Designing a nanobody against a DUF86 domain-containing protein

We start with a nanobody lying across a largely helical surface of our target, a DUF86 domain-containing protein from a Flavobacteriales bacterium. Every structure and binding outcome here is a computed prediction, and none comes from an experiment.

Target: MSEVRSDRVLIEHILEAIDQVLHYTKGMDLRAFLDNRLVQDGVIRNFMVMGEATKRISSEVRSAYPNVEWKKIAGMRDKLVHDYLGIDKHAVWLTVERVLPDARKRLEEIKDQLD

Starting nanobody: QVQLQESGGGLVQAGGSLRLSCAASGSTFDIAFMGWYRQAPGKEREFVAAIVLGKTPDYADSVKGRFTISRDNAKNTVYLQMNSLKPEDTAVYYCAVIVIDGGSSWYWGQGTQVTVSS

Predicted starting complex, target first:
Amino acid sequence: MSEVRSDRVLIEHILEAIDQVLHYTKGMDLRAFLDNRLVQDGVIRNFMVMGEATKRISSEVRSAYPNVEWKKIAGMRDKLVHDYLGIDKHAVWLTVERVLPDARKRLEEIKDQLD
Amino acid sequence: QVQLQESGGGLVQAGGSLRLSCAASGSTFDIAFMGWYRQAPGKEREFVAAIVLGKTPDYADSVKGRFTISRDNAKNTVYLQMNSLKPEDTAVYYCAVIVIDGGSSWYWGQGTQVTVSS
Repeated sequence: MSEVRSDRVLIEHILEAIDQVLHYTKGMDLRAFLDNRLVQDGVIRNFMVMGEATKRISSEVRSAYPNVEWKKIAGMRDKLVHDYLGIDKHAVWLTVERVLPDARKRLEEIKDQLD
Repeated sequence: QVQLQESGGGLVQAGGSLRLSCAASGSTFDIAFMGWYRQAPGKEREFVAAIVLGKTPDYADSVKGRFTISRDNAKNTVYLQMNSLKPEDTAVYYCAVIVIDGGSSWYWGQGTQVTVSS
């Protein structure tokens, strides 16, 4: 299999994980998120999937699309090594609300270009 | 790459008021969250209050109605107005911010002491 097809499949997995997170959090505000351990755990699991898949993306794709924050996406699971004071949950929520929609758009564009 | 400078702590009698300030430098970043935490001697650091940009403030139950958080987005500064202070409010108060920079990163201030005497 070509490296391009492997990268495309990895991007599809990342997009599926993003869509799952956006689905779980649909209609929630921050307070609802902070009060819902099940949703928090579901979001955290999908961040791990995103991070693992992103680490496997080829250097060719990473270099071709430097406007994507590959290191930060790959490191999403690492940010879940708690600050037990709750700031990590605020940061997770802000990632969902403020980062994932734009990351999704960028990754869809890359997937389409990897035909 | 974000520095936080807290001020406004001090000694106050129970029932009194203090206003804390925290200024963030590195104003080219989009600061999405500004908040306050506190740590009393021998206790864990706990959440006090926060503002997420575009959202209403959030408060710990123990300070609702007594503390008011506000922010000045142009100055990247967050304030905590503390009224009706009690001895149990005695703690080091820490400013914290979360920056959106392609992901999210958080930063802590050095802390400012608040002491409420009975």

Numbering runs sequentially along each chain, without an antibody scheme. CDR3 does much of the work: its I98 rests on target I87, H90, A91 and L94, its I100 on target R98 and V99, and its D101 pairs with target K72. From CDR1, A32 and F33 meet target L94 and H90, while CDR2's K55 and D58 form salt bridges to target E97 and R31. Each trial mutates the best nanobody so far, the working design, and is compared with it.

Trial 1. With W106R, predicted affinity rises sharply. The CDR3 tryptophan lies against target K79, I87 and A91; arginine instead forms a salt bridge with target D88, plausibly a better use of a position near an acid. Binder W108 also trades packing on target I87 for a hydrogen bond to Y84. This becomes the working design.

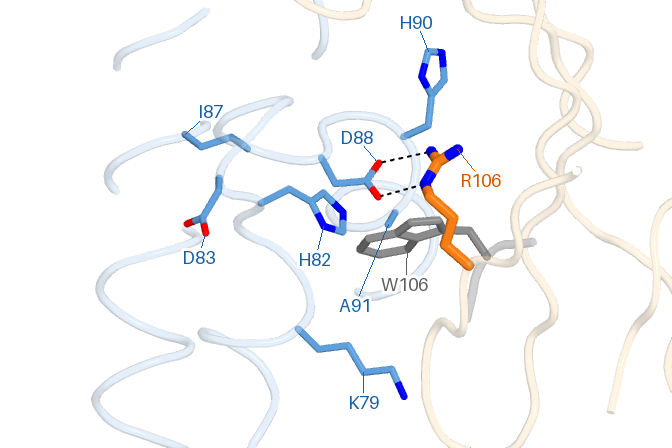
W106R, with the old side chain in gray, the new one in orange, and target residues including K79, I87 and D88 in blue. Each close-up shows one of several predicted models, with close polar atoms joined by dashes; some don't hold up in repeat predictions, and the text doesn't count them.

Trial 2. D101N+S105T+R106E underperforms badly in silico. In CDR3, N101 keeps a backbone hydrogen bond to target K72 but loses the salt bridge, and T105 finds no lasting partner. E106 puts a negative charge beside target D88. That repulsion is a likely culprit, though the mutations are not separated.

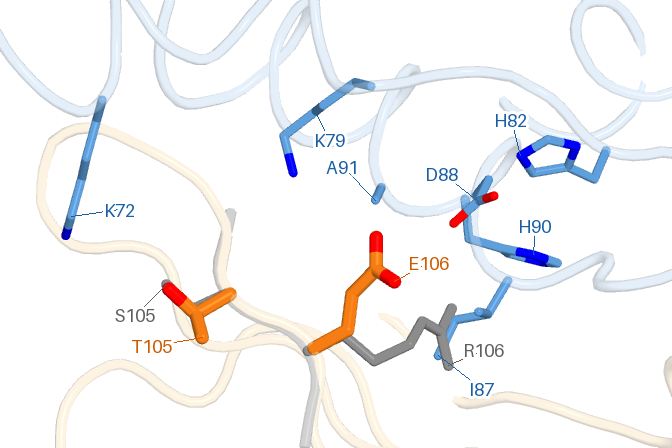
R106E and S105T, with target K72, K79, I87 and D88.

Trial 3. G102L+R106Y is computed to be strongly unfavorable. The pose shifts, and CDR3's L102 reaches target I73, V99 and A103. Tyrosine still hydrogen-bonds to target D88 but cannot pair with its charge. Either change could be responsible.

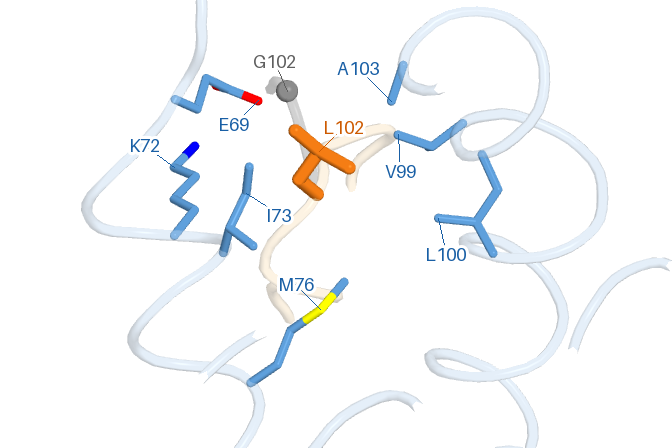
G102L near target E69, I73, V99 and A103, with the old binder laid onto the new pose.

Trial 4. S105P sends computed binding far down. The serine only grazes target K72 and K79, yet with proline no reliable pose emerges. Proline restricts the backbone and removes an amide hydrogen, so it may disrupt the shape of CDR3.

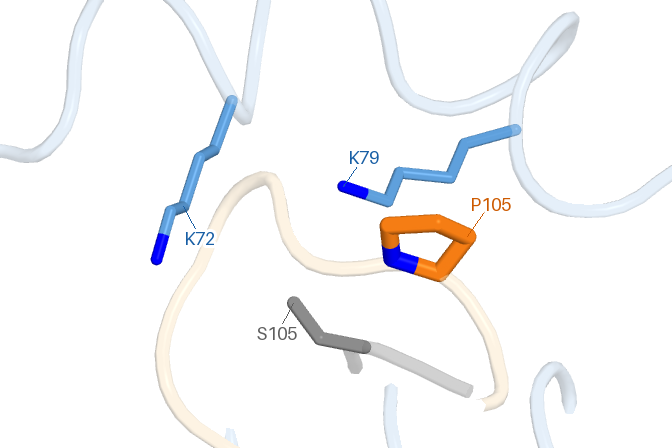
S105P near target K72 and K79, with the variant laid onto the earlier design's pose.

Trial 5. For G102L alone, predicted affinity falls steeply. Glycine sits lightly beside target E69, K72 and V99, while leucine presses on E69, an acidic partner for a greasy side chain. The loop may also need glycine's flexibility.

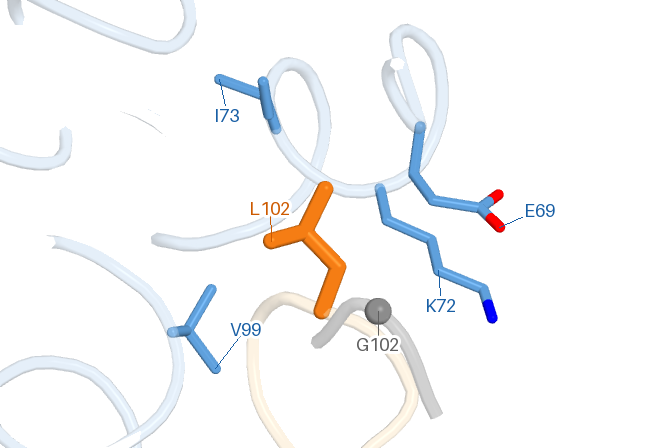
G102L, with target E69, K72, I73 and V99.

Trial 6. A50H+T56W+I98N is computed to be highly unfavorable. CDR2's A50 and T56, which have little or no target contact, become bulkier, and a polar residue replaces the I98 that covers target H90, A91 and L94. No dependable pose results, so we cannot assign the blame.

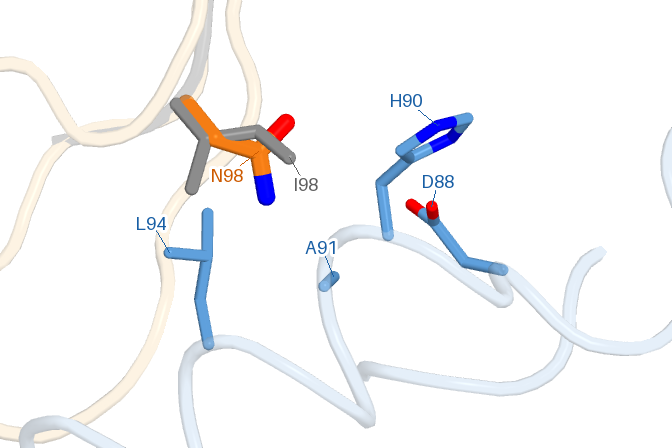
I98N near target H90, A91 and L94, with the variant laid onto the earlier design's pose.

Trial 7. S104V+S105E outperforms the working design in silico. In CDR3, valine gives up serine's hydrogen bonds to target A91 and T95 and packs against L94 and T95. Glutamate turns a glancing contact into a salt bridge with target K79. Nonpolar packing and charge pairing may both contribute, and we carry both forward.

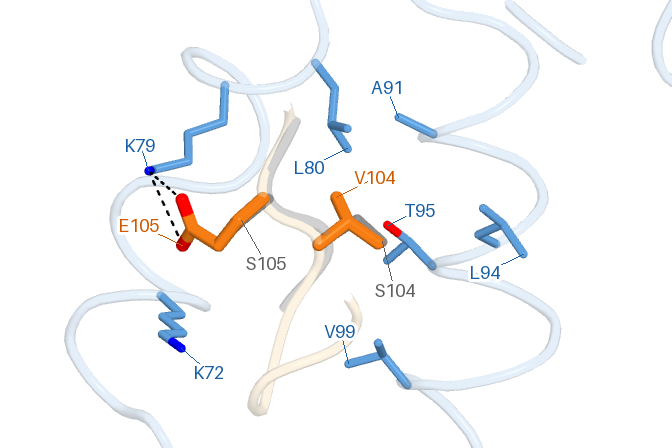
S104V and S105E, with target K79, A91, L94 and T95.

Trial 8. With G102L on this background, computed binding goes down. Leucine again leans on target E69, and binder D58 loses its salt bridge to target R31. The changes nearby have not made this position welcoming to leucine.

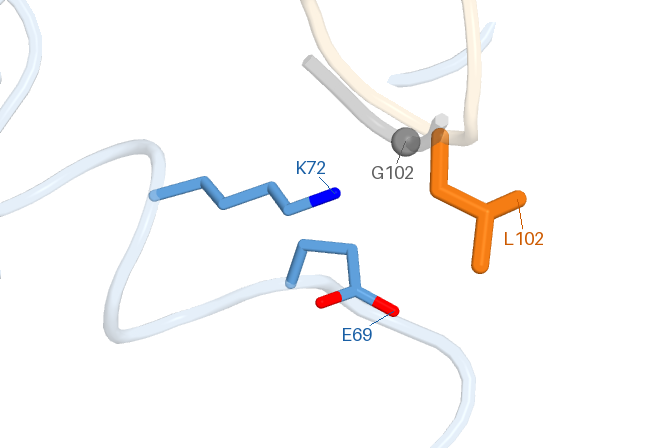
G102L, with target E69 and K72.

Trial 9. D30N+L53N+G102L lowers predicted affinity. CDR1 position 30 has no lasting contact before or after, and CDR2's N53 only brushes target R98. L102 meets target E69 as before and could account for the loss by itself.

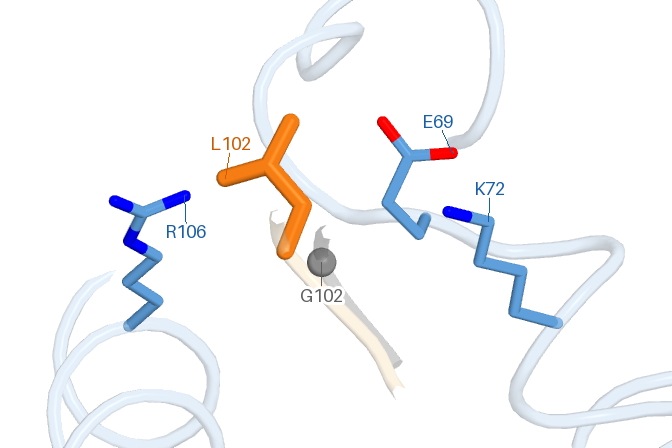
G102L, with target E69, K72 and R106.

Trial 10. P57K+G103W leaves computed binding about level. Where CDR3's glycine hardly reaches the target, tryptophan spreads over target E69, K72, I73, M76 and V99, and CDR2's K57 makes a backbone hydrogen bond to target R31. But binder K55 and D58 lose their salt bridges, perhaps offsetting the gains. Neither mutation is kept.

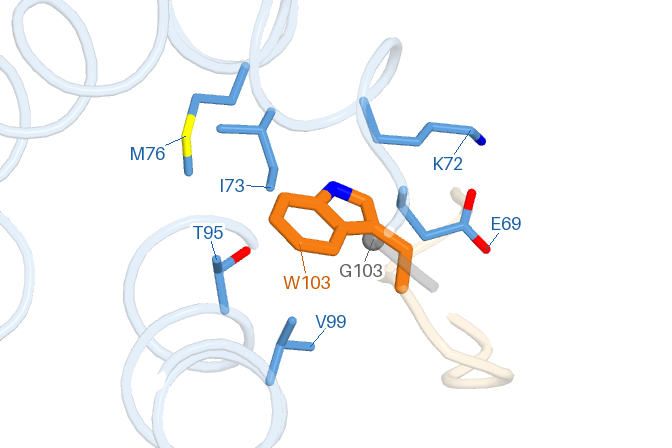
G103W, with target E69, K72, I73, M76 and V99.

Trial 11. L53N+G102L underperforms in silico. Binder N53 skims target R98, and L102 lies on target E69. The outcome matches trial 9 without D30N, again pointing toward the leucine.

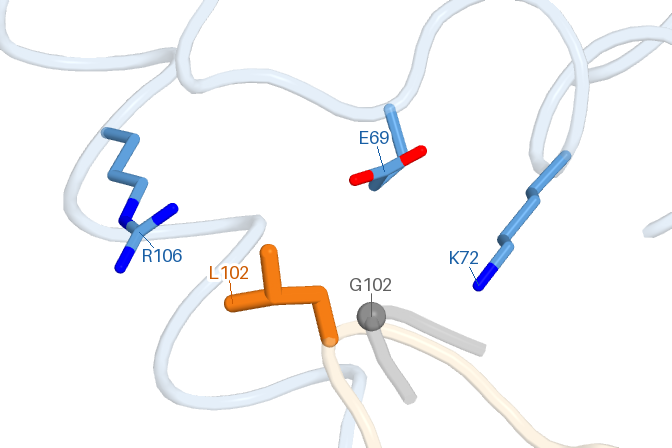
G102L beside target E69, K72 and R106.

Trial 12. With P57L+V99T+G103W, predicted affinity rises. Tryptophan covers the same patch as in trial 10, including nonpolar target I73, M76 and V99, while binder L57 and T99 make no stable contact. Binder R45 gains a backbone hydrogen bond to target Y84, and D58 keeps the salt bridge it lost in trial 10. The tryptophan's packing probably helps, but it is never tested alone. All three join the working design.

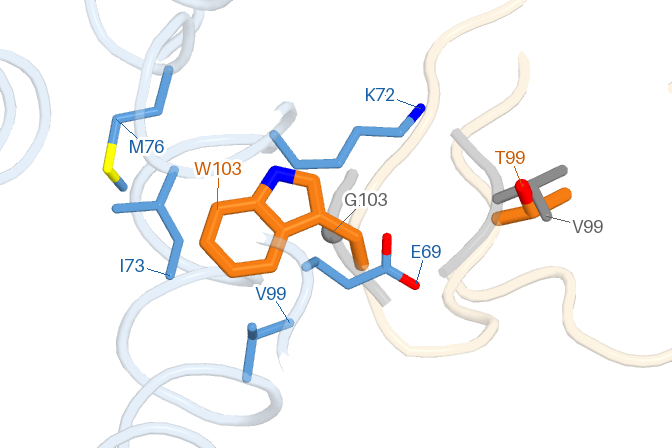
G103W and V99T, with target E69, K72, I73, M76 and V99.

Trial 13. F33W+D101E+G102L is computed to be unfavorable. In CDR1, W33 adds a hydrogen bond to target H90 and packing on L94. E101 has no steady partner, L102 meets target E69, and binder R45 lets go of target Y84. With the leucine present, we cannot judge W33 separately.

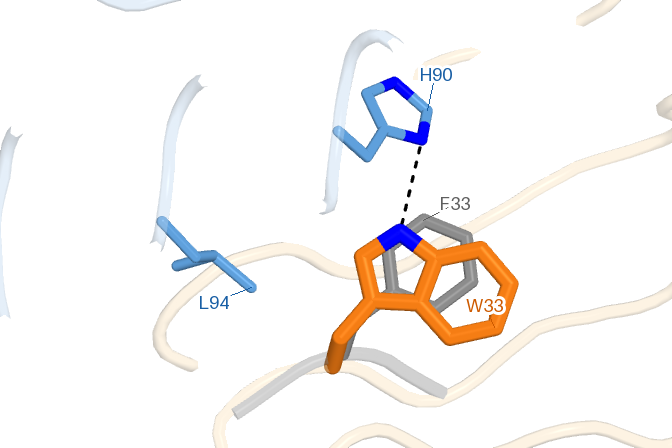
F33W, with target H90 and L94.

Trial 14. For F33L+W103M+V104S, computed binding goes down a long way. Binder L33 touches target H90 and L94. Methionine reaches most of tryptophan's patch but not target E69, and serine swaps valine's packing for a hydrogen bond to target T95. Smaller side chains may simply fill this surface less well.

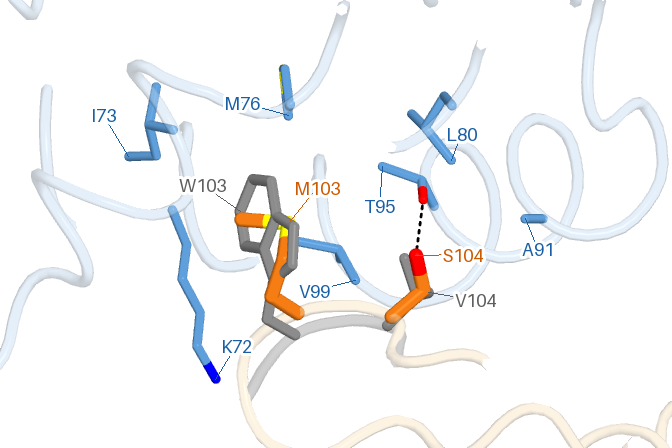
W103M and V104S, with target K72, I73, M76, T95 and V99.

Trial 15. V52W+V104Y makes predicted affinity fall drastically. The valines, in CDR2 against target L30 and in CDR3 against target L94 and T95, both become large aromatics, and no convincing pose is found. Crowding at either site is a reasonable guess.

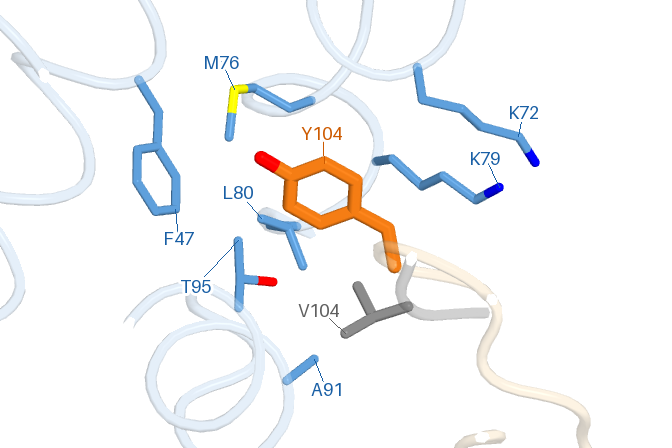
V104Y near target K79, L80, A91 and T95, with the variant laid onto the earlier design's pose.

Trial 16. L53N+V104I performs about the same in silico. Binder L53, by now packed against target W93, L94 and R98, gives way to an asparagine that hydrogen-bonds to target E97 and R98. Isoleucine rests on target A91 instead of L94 and T95. These look like roughly even trades, and the working design stays.

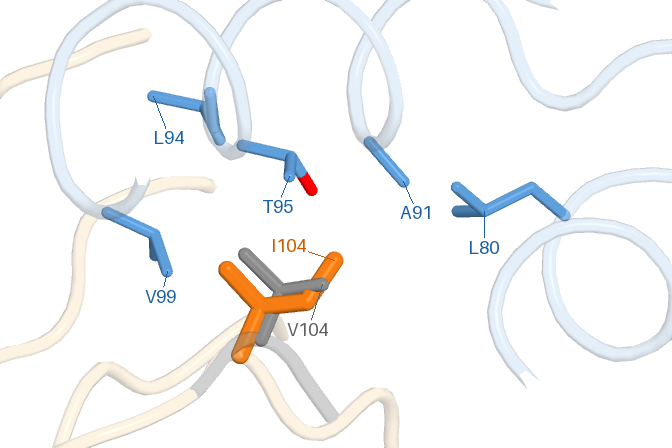
V104I, with target A91, L94 and T95.

Trial 17. With L53N+V104P+R106T, computed binding goes down sharply. Binder N53 bonds as in trial 16, and proline still packs on target L94 and T95. Threonine reduces the salt bridge with target D88 to a hydrogen bond, and binder R45 loses target Y84. The missing charge and a stiffened loop are both plausible causes.

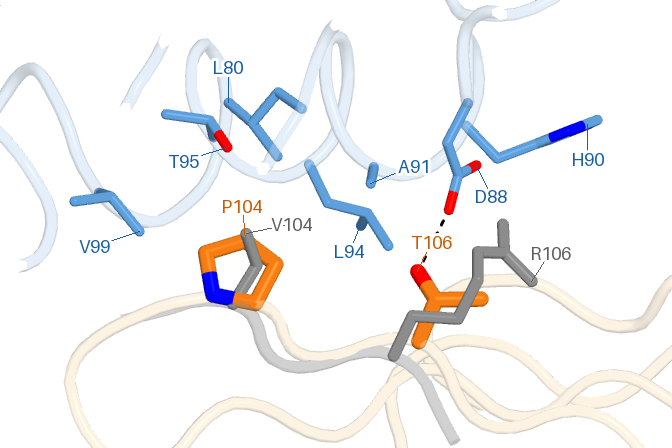
V104P and R106T, with target D88, L94, T95 and V99.

Trial 18. I98D+D101M+E105N is computed to be very unfavorable. Aspartate keeps target L94 but loses H90 and A91, and position 101 remains marginal. Binder E105, now paired with target K72, becomes an asparagine that offers only a hydrogen bond. Placing an acid on a largely nonpolar patch and removing a salt bridge could both hurt.

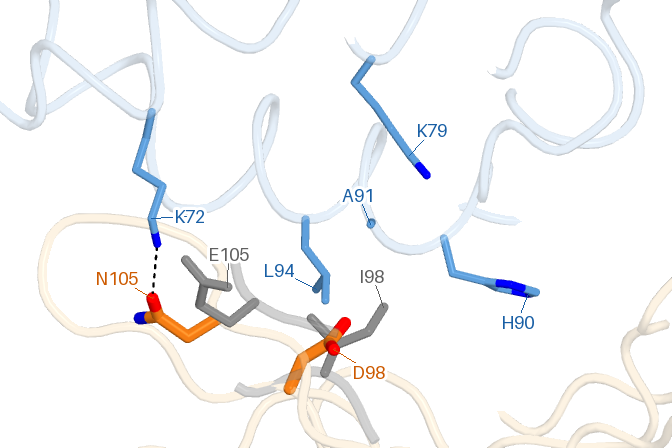
I98D and E105N, with target K72, H90, A91 and L94.

Trial 19. Y59R leaves predicted affinity essentially unchanged. Tyrosine and arginine alike only skirt target R31, so this CDR2 position seems too peripheral to matter much. We keep the tyrosine.

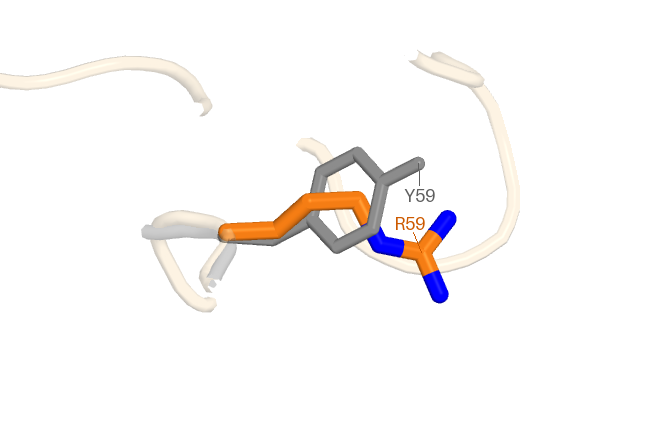
Y59R, with no target residue close enough to be drawn.

The best design is therefore the one from trial 12, carrying P57L+V99T+G103W+S104V+S105E+R106 in place of the starting residues, that last from W106R. It far outperforms the start in silico, and its interface is predicted with confidence.

Final nanobody: QVQLQESGGGLVQAGGSLRLSCAASGSTFDIAFMGWYRQAPGKEREFVAAIVLGKTLDYADSVKGRFTISRDNAKNTVYLQMNSLKPEDTAVYYCAVITIDGWVERYWGQGTQVTVSS

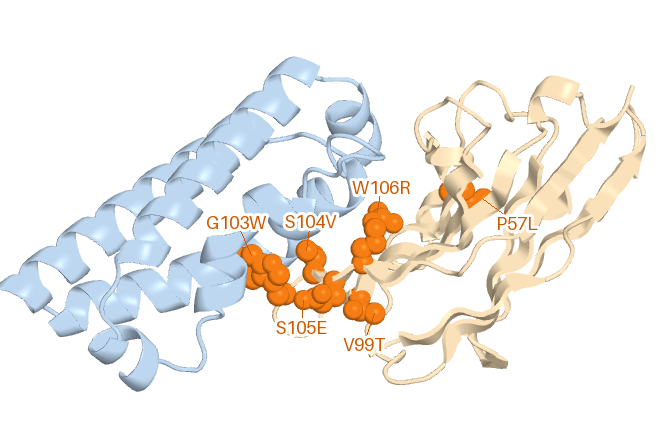
The final complex, with the target in pale blue, the binder in pale orange, and side chains that differ from the start as orange spheres.

So what does this target want? The predictions favor a CDR3 that combines nonpolar packing with matched charges. The clearest evidence is for arginine at binder position 106, facing target D88. Supported only in combination are glutamate at 105 near target K72 and K79, tryptophan at 103 over target I73, M76 and V99, and a compact aliphatic residue at 104 by target L94 and T95. Binder I98 and I100 complete the packing around target L94, while F33 meets target H90, D58 pairs with target R31, and framework R45 and W108 hold target Y84.

The predictions disfavor leucine in place of binder G102 and proline at 105, each unfavorable on its own. With less certainty, they also argue against polar residues at 98, bulky aromatics at 52 and 104 together, and giving up the positive charge at 106.